Q: The target is a DUF2857 domain-containing protein: MLPTINQAVLSQVIQALKDGNVRYCEALGFDREELNELNALTFEELMHQGNTSAQFLKITINHDVLRKMLVQVRQEQKFQQLVGQAVQLGGSIALIIHYFGISTAEISARRRLMGIHVRQGRNQAPGEEEEAALWNRWQEIKVDNIDSIPALEAMMLLAQERSISLTVVWNLIRQWEKS

The starting minibinder is: EKRLTLDVEVQGRDYEVRVIISKVGGQWIKVEIDVKGDGKADVTFHLDKKDLEEGEITFKELIKVITVHATLAILSQ

Here is the predicted structure of the unmutated complex.
Amino acid sequence: MLPTINQAVLSQVIQALKDGNVRYCEALGFDREELNELNALTFEELMHQGNTSAQFLKITINHDVLRKMLVQVRQEQKFQQLVGQAVQLGGSIALIIHYFGISTAEISARRRLMGIHVRQGRNQAPGEEEEAALWNRWQEIKVDNIDSIPALEAMMLLAQERSISLTVVWNLIRQWEKS
Amino acid sequence: EKRLTLDVEVQGRDYEVRVIISKVGGQWIKVEIDVKGDGKADVTFHLDKKDLEEGEITFKELIKVITVHATLAILSQ
């Protein structure tokens, strides 16, 4: 069971007072007389005060900071998801370094953890009809920069739809965009 | 690519935090934060380079995010 907010704050204050860290307690908004009185309480008295529903704490959220943190967390999750997806779809070491810049050791470790086997013959080129279908699907997506994350996401979609390794898709698109 | 030293206050105590910001994979910014001072990153995260270039996040805002991550890592020790 989680402690109440009152219990959590009071516990931090008492520990800080025992460590001589009055600066922290005053930064939270306690005055010196309040801290002296709190420091005189027994543990049982403190726990009773923390269980009381009296509203003596006002909590303000720094929304700007929280929102930026949530954005950053989502971007890190996207990075990790894309790496895992590229590995799962048969992305080569060269492909993964190109888009993500992670070491070959990290790539190999991910392959082992995911139970992914990379075998020589897996990068079979599609037949003429399948290649034409892939080309048409690529043209529908209209991505300007093949080195971009949206381009990689599109390539992964094509690899899934056509059951072709991501490396084969990447190599074909790089050939088509060379001209 | 860029190395920073930040002074971070956590629970009334001051910590010196080392940060490495580098470009990886053409489209990403990697941030490595060392709160213990042992040369090993305690926190690593990535940002889309486009967001920094287009102003979706300013460098000042990135420092705020780094400070929060450093604070959380220090609290977890």

A: All structures and binding changes here are computed predictions, unconfirmed by measurement.

Q: The binder's Val24 grazes target Phe100 and Gly101, while its His46 hydrogen-bonds to Glu76 and rests against Phe79. Does V24M with H46R make it a better binder?

A: No, it is predicted to be a far worse one. No reliable bound structure emerges, so contacts cannot show which substitution is responsible.

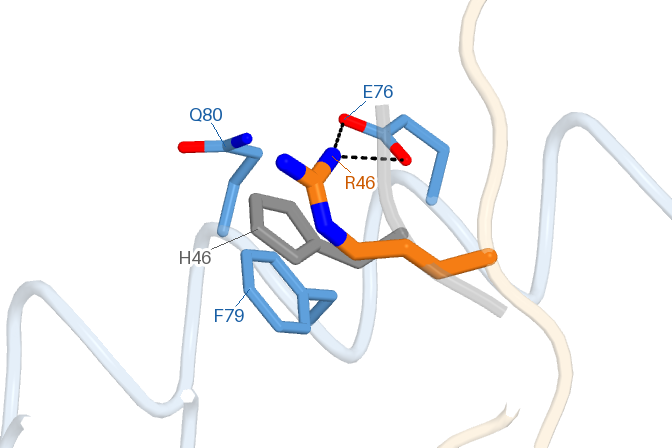
H46R beside target Glu76, Phe79 and Gln80, with the old side chain gray, the new one orange and target residues blue. In every panel, a dashed line is a polar contact in that particular model; the description keeps to bonds found in a majority of the models.

Q: Binder Arg13 brushes target Asp19 and Asn21. Does R13E, with H46V at the Glu76 contact, strengthen binding?

A: No, predicted binding gets much weaker, and the binder's placement is uncertain. Valine cannot make histidine's side-chain hydrogen bond, which may contribute, but R13E could also matter.

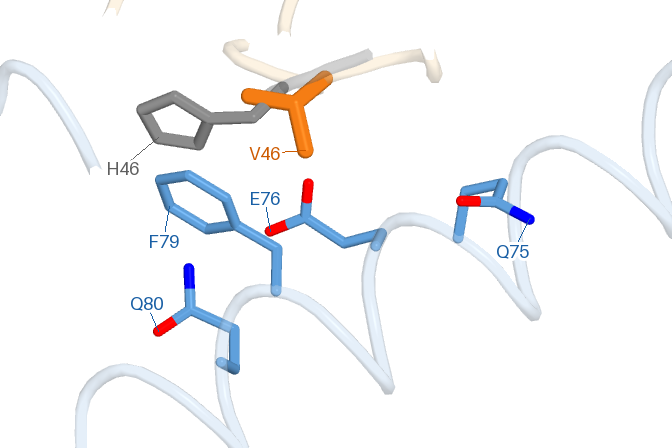
H46V with target Gln75, Glu76, Phe79 and Gln80.

Q: Binder Gly25 skims the target from Ile97 to Gly101, and Phe45 lies against target Gln72. Can the G25S, F45L variant out-bind the running best, still the starting design?

A: No, it is predicted to fall far short. With no dependable model of the complex, the cause stays open.

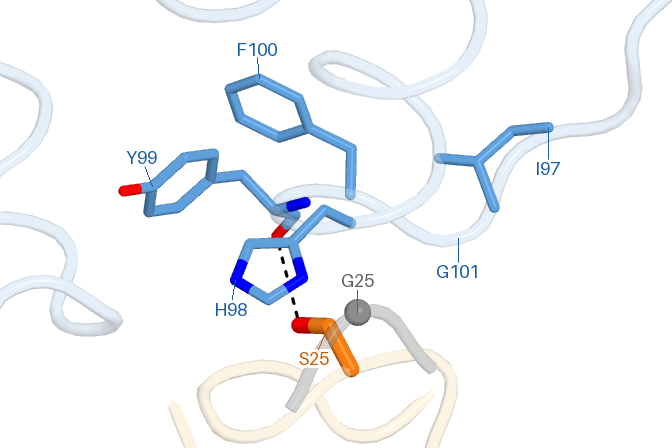
G25S alongside target Ile97 through Gly101.

Q: Binder Lys30 has no lasting target contact, and Asp48 makes a backbone hydrogen bond to target Gln75. Should I expect K30R with D48L to boost binding?

A: Yes, a boost is predicted, and both carry forward. Arg30 hydrogen-bonds to the target backbone at Phe100 and Gly101, while Leu48 keeps the backbone bond and adds packing against Gln75. Elsewhere, binder Glu56 and Lys64 engage target Lys68 and Val65, respectively. Arginine's hydrogen-bond donors suit exposed backbone carbonyls, and leucine offers nonpolar surface, so either could help.

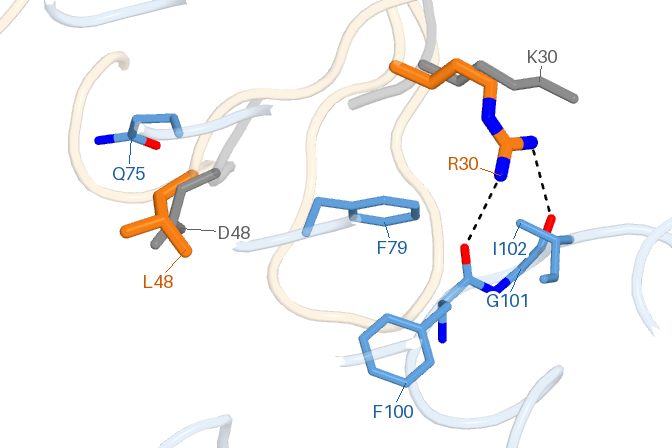
K30R and D48L with target Gln75, Phe79, Phe100 and Gly101.

Q: Binder Trp28 nestles against target Phe79, Phe100 and Ile149, and binder Val65 against Lys68, Met69 and Gln72. Pick the word for the W28F, V65M variant's binding: stronger or weaker?

A: Weaker, by a large predicted margin. Phe28 keeps those partners, but Met65 retains only Lys68, and the contacts just gained by binder Leu48, Glu56 and Lys64 disappear. The smaller ring may fill its site less well, or the longer methionine may displace the binder's helix.

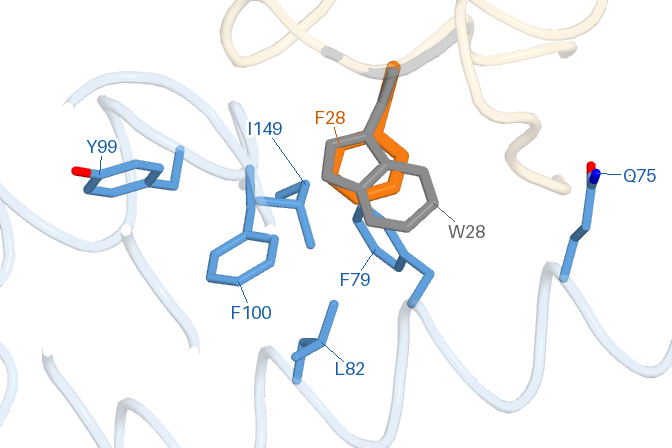
W28F among target Phe79, Leu82, Phe100 and Ile149.

Q: Binder Arg30 holds the backbone of target Phe100 and Gly101. Is it correct to say that the R30Q variant outperforms the running best?

A: No, it underperforms in the prediction. Gln30 finds no stable partner, and binder Lys64 leaves target Val65. This lone substitution suggests that arginine itself contributes, probably through its reach and its guanidinium group.

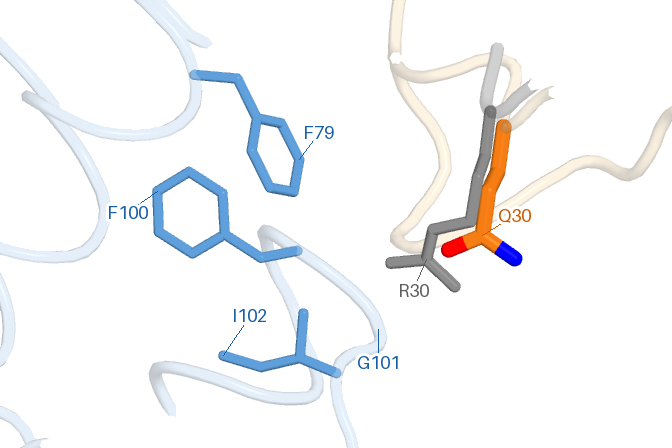
R30Q with target Phe79, Phe100, Gly101 and Ile102.

Q: Binder His46 bonds to target Glu76 through both backbone and side chain, and touches Phe79. Does H46Y make this a better binder?

A: No, a far worse one, as modelled. Tyr46 preserves the backbone bond and Phe79 packing but loses the side-chain bond. Binder Arg30 also loses its bond to Phe100, and Glu9 its packing against target Arg23. An aromatic ring apparently cannot replace a well-placed polar contact.

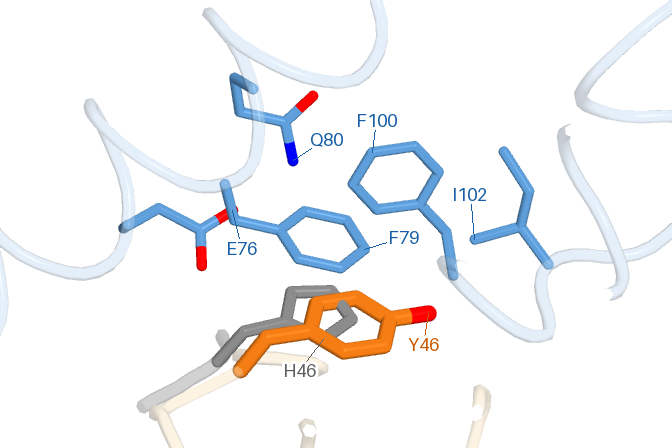
H46Y with target Glu76, Phe79 and Phe100.

Q: Binder Asp14 forms a salt bridge with target Arg23. Does D14L, with R30E at the Phe100 and Gly101 contact, strengthen binding?

A: No, computed binding gets weaker. Neither new residue holds on to the target, and binder Glu9, Gln11 and Gly12 lose contacts around target Asn21 and Arg23. Both substitutions plausibly cost something: leucine cannot pair with a charge, and glutamate cannot donate hydrogen bonds to carbonyls.

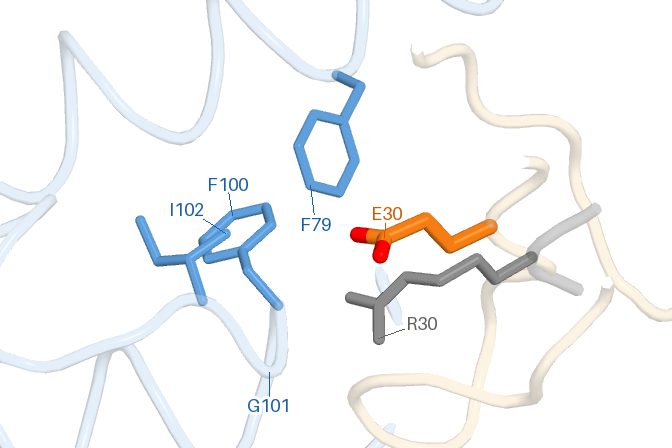
R30E with target Phe79, Phe100, Gly101 and Ile102.

Q: Gly26, in a binder loop, makes no consistent target contact. Can the G26P variant out-bind the running best?

A: Yes, it is predicted to, and G26P is kept. Pro26 settles against target Tyr99 and Asp147. Binder Gln27 gains a hydrogen bond to the Asp147 backbone, and Arg13 a salt bridge to target Asp19. Proline probably adds contact surface while stiffening the loop in a useful shape.

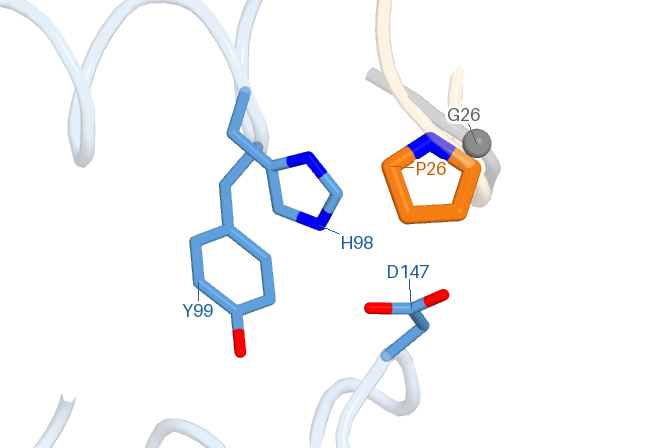
G26P with target His98, Tyr99 and Asp147.

Q: Binder Gly25 lightly touches target His98 through Gly101, and Glu56 has a backbone hydrogen bond to target Lys68. Should I expect G25Y with E56D to boost binding?

A: No, expect a steep decline in predicted binding, with no trustworthy bound arrangement. Both variants replacing Gly25 fare badly, hinting that the loop needs glycine's small size or flexibility, though each carries another substitution.

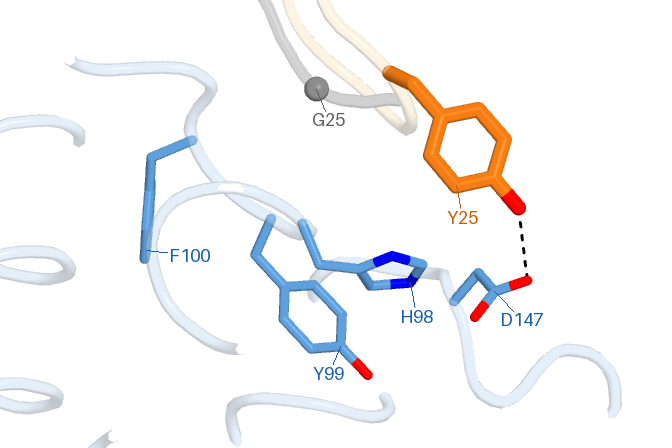
G25Y with target His98, Tyr99, Phe100 and Asp147.

Q: Binder Glu61 packs and forms a salt bridge with target Lys68, near the like-charged Asp64. Combine E61A with R30K, which replaces the arginine bonded to Phe100 and Gly101: stronger or weaker?

A: Weaker, according to the prediction. Lys30 makes no lasting contact, and Ala61 touches Lys68 without the salt bridge. Binder Leu47 gains packing against target Gln72, but binder Arg13 and Glu56 lose polar contacts. The losses seem to outweigh any relief from repulsion by Asp64.

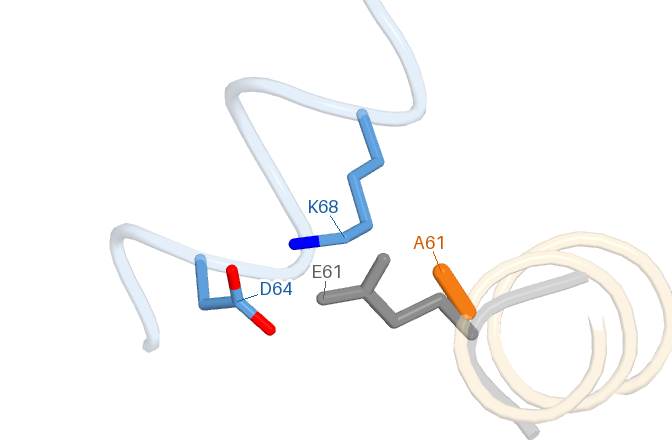
E61A with target Asp64 and Lys68.

Q: H46M replaces the histidine that meets target Glu76 and Phe79. Is it correct that this variant outperforms the running best?

A: No, it is predicted to underperform badly. Its placement is too uncertain to read contacts, although methionine's inability to donate a side-chain hydrogen bond to Glu76 is a plausible cause.

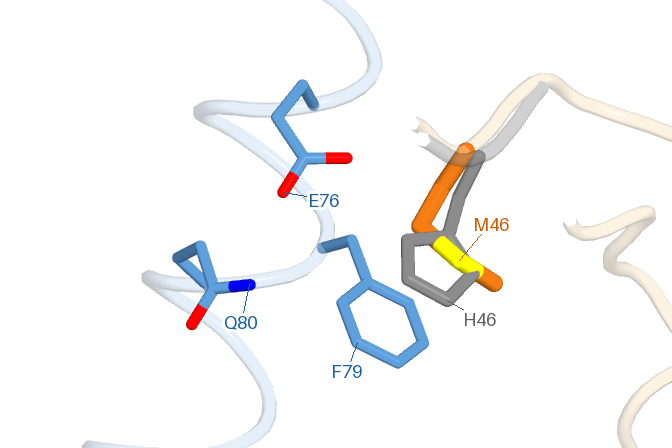
H46M with target Glu76, Phe79 and Gln80.

Q: Binder Asp51 hydrogen-bonds to target Gln75, while His69 bonds to Gln72 and leans on Met69. Does D51T with H69N make this a better binder?

A: Yes, in the prediction it does, and both join the running best. Thr51 and Asn69 keep those hydrogen bonds, though Asn69 gives up Met69 and binder Arg13 loses its salt bridge. Binder Phe45 gains packing against target Glu76, and Leu47 against Gln72 and Gln75. These compact polar residues may let the binder's strand sit closer to the target helix, but their effects cannot be separated.

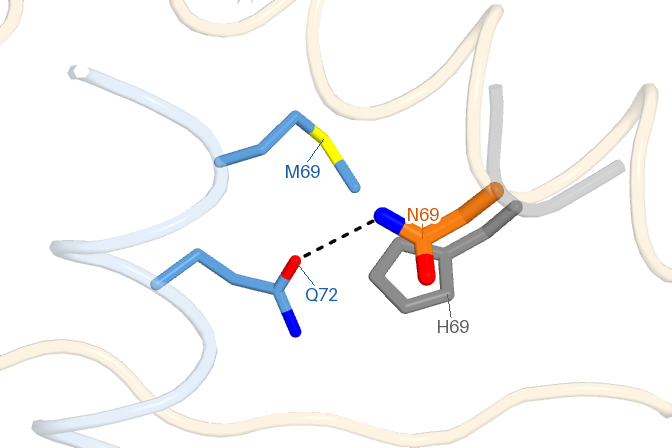
H69N with target Met69 and Gln72.

Q: Binder Lys40 sits in a loop with no regular target partner. Does K40R, with H46R at the Glu76 and Phe79 contact, strengthen binding?

A: No, predicted binding stays about the same, so neither is kept. Arg40 remains unengaged. Arg46 retains the backbone bond and Phe79 packing and forms a salt bridge with Glu76, perhaps offsetting the contacts that binder Val24 and Arg30 lose with target Phe100. The earlier drop with H46R may therefore reflect V24M or the different surrounding sequence.

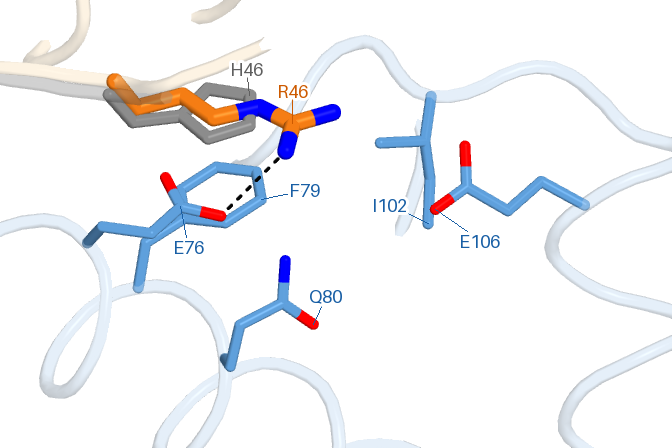
H46R with target Glu76, Phe79, Ile102 and Glu106.

Q: With binder His46 still bonded to target Glu76 and resting on Phe79, can the H46L variant out-bind the running best?

A: No, it is computed to fall far short. Leu46 keeps the backbone bond and Phe79 contact, and nearby contacts rearrange, with both gains and losses. The missing side-chain bond to Glu76 again looks like the main cost.

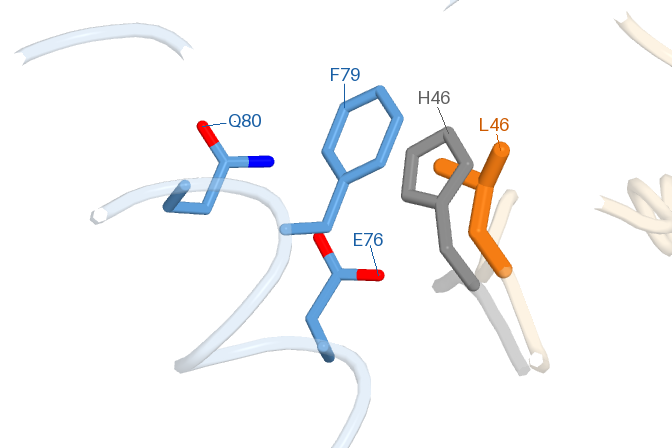
H46L with target Glu76, Phe79 and Gln80.

Q: Which design is best overall?

A: The one carrying G26P, K30R, D48L, D51T and H69N. It has a confidently modelled interface and is predicted to bind far better than the start: EKRLTLDVEVQGRDYEVRVIISKVGPQWIRVEIDVKGDGKADVTFHLLKKTLEEGEITFKELIKVITVNATLAILSQ

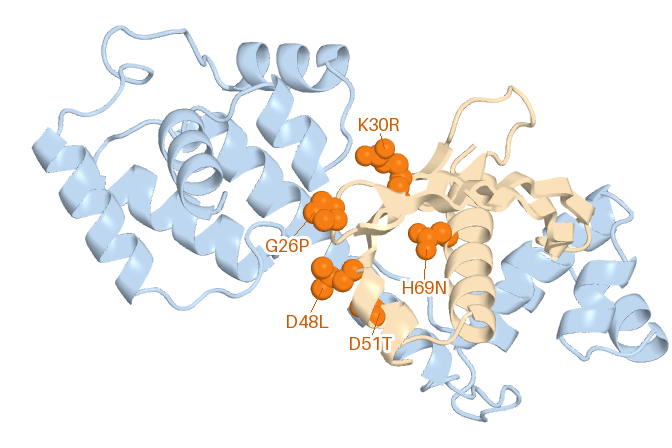
The final complex, with the target pale blue, the binder pale orange and side chains that differ from the start as orange spheres.

Q: What does this target want from a binder?

A: The predictions favor a strand, binder Phe45 to Leu48, laid along the target helix bearing Gln72, Gln75, Glu76 and Phe79. Position 46 wants a side chain that bonds to Glu76: histidine or, in the final setting, arginine. Leucine at 48 and small polar residues at 51 and 69 fit well, though each is supported only as part of a pair.

Around target Tyr99 to Gly101 and Asp147 to Ile149, they favor proline at binder position 26, arginine at 30 and probably tryptophan at 28. At the edges, the binder's acidic Glu9 and Asp14 pair with target Arg23, and Glu61 with Lys68, beside the packing of binder Val65.

They argue most clearly against tyrosine, methionine or leucine at 46 and against replacing Arg30. Changing binder Gly25, Trp28 or Val65, or removing the charge at 14 or 61, also looks risky, though that evidence comes only from combined substitutions.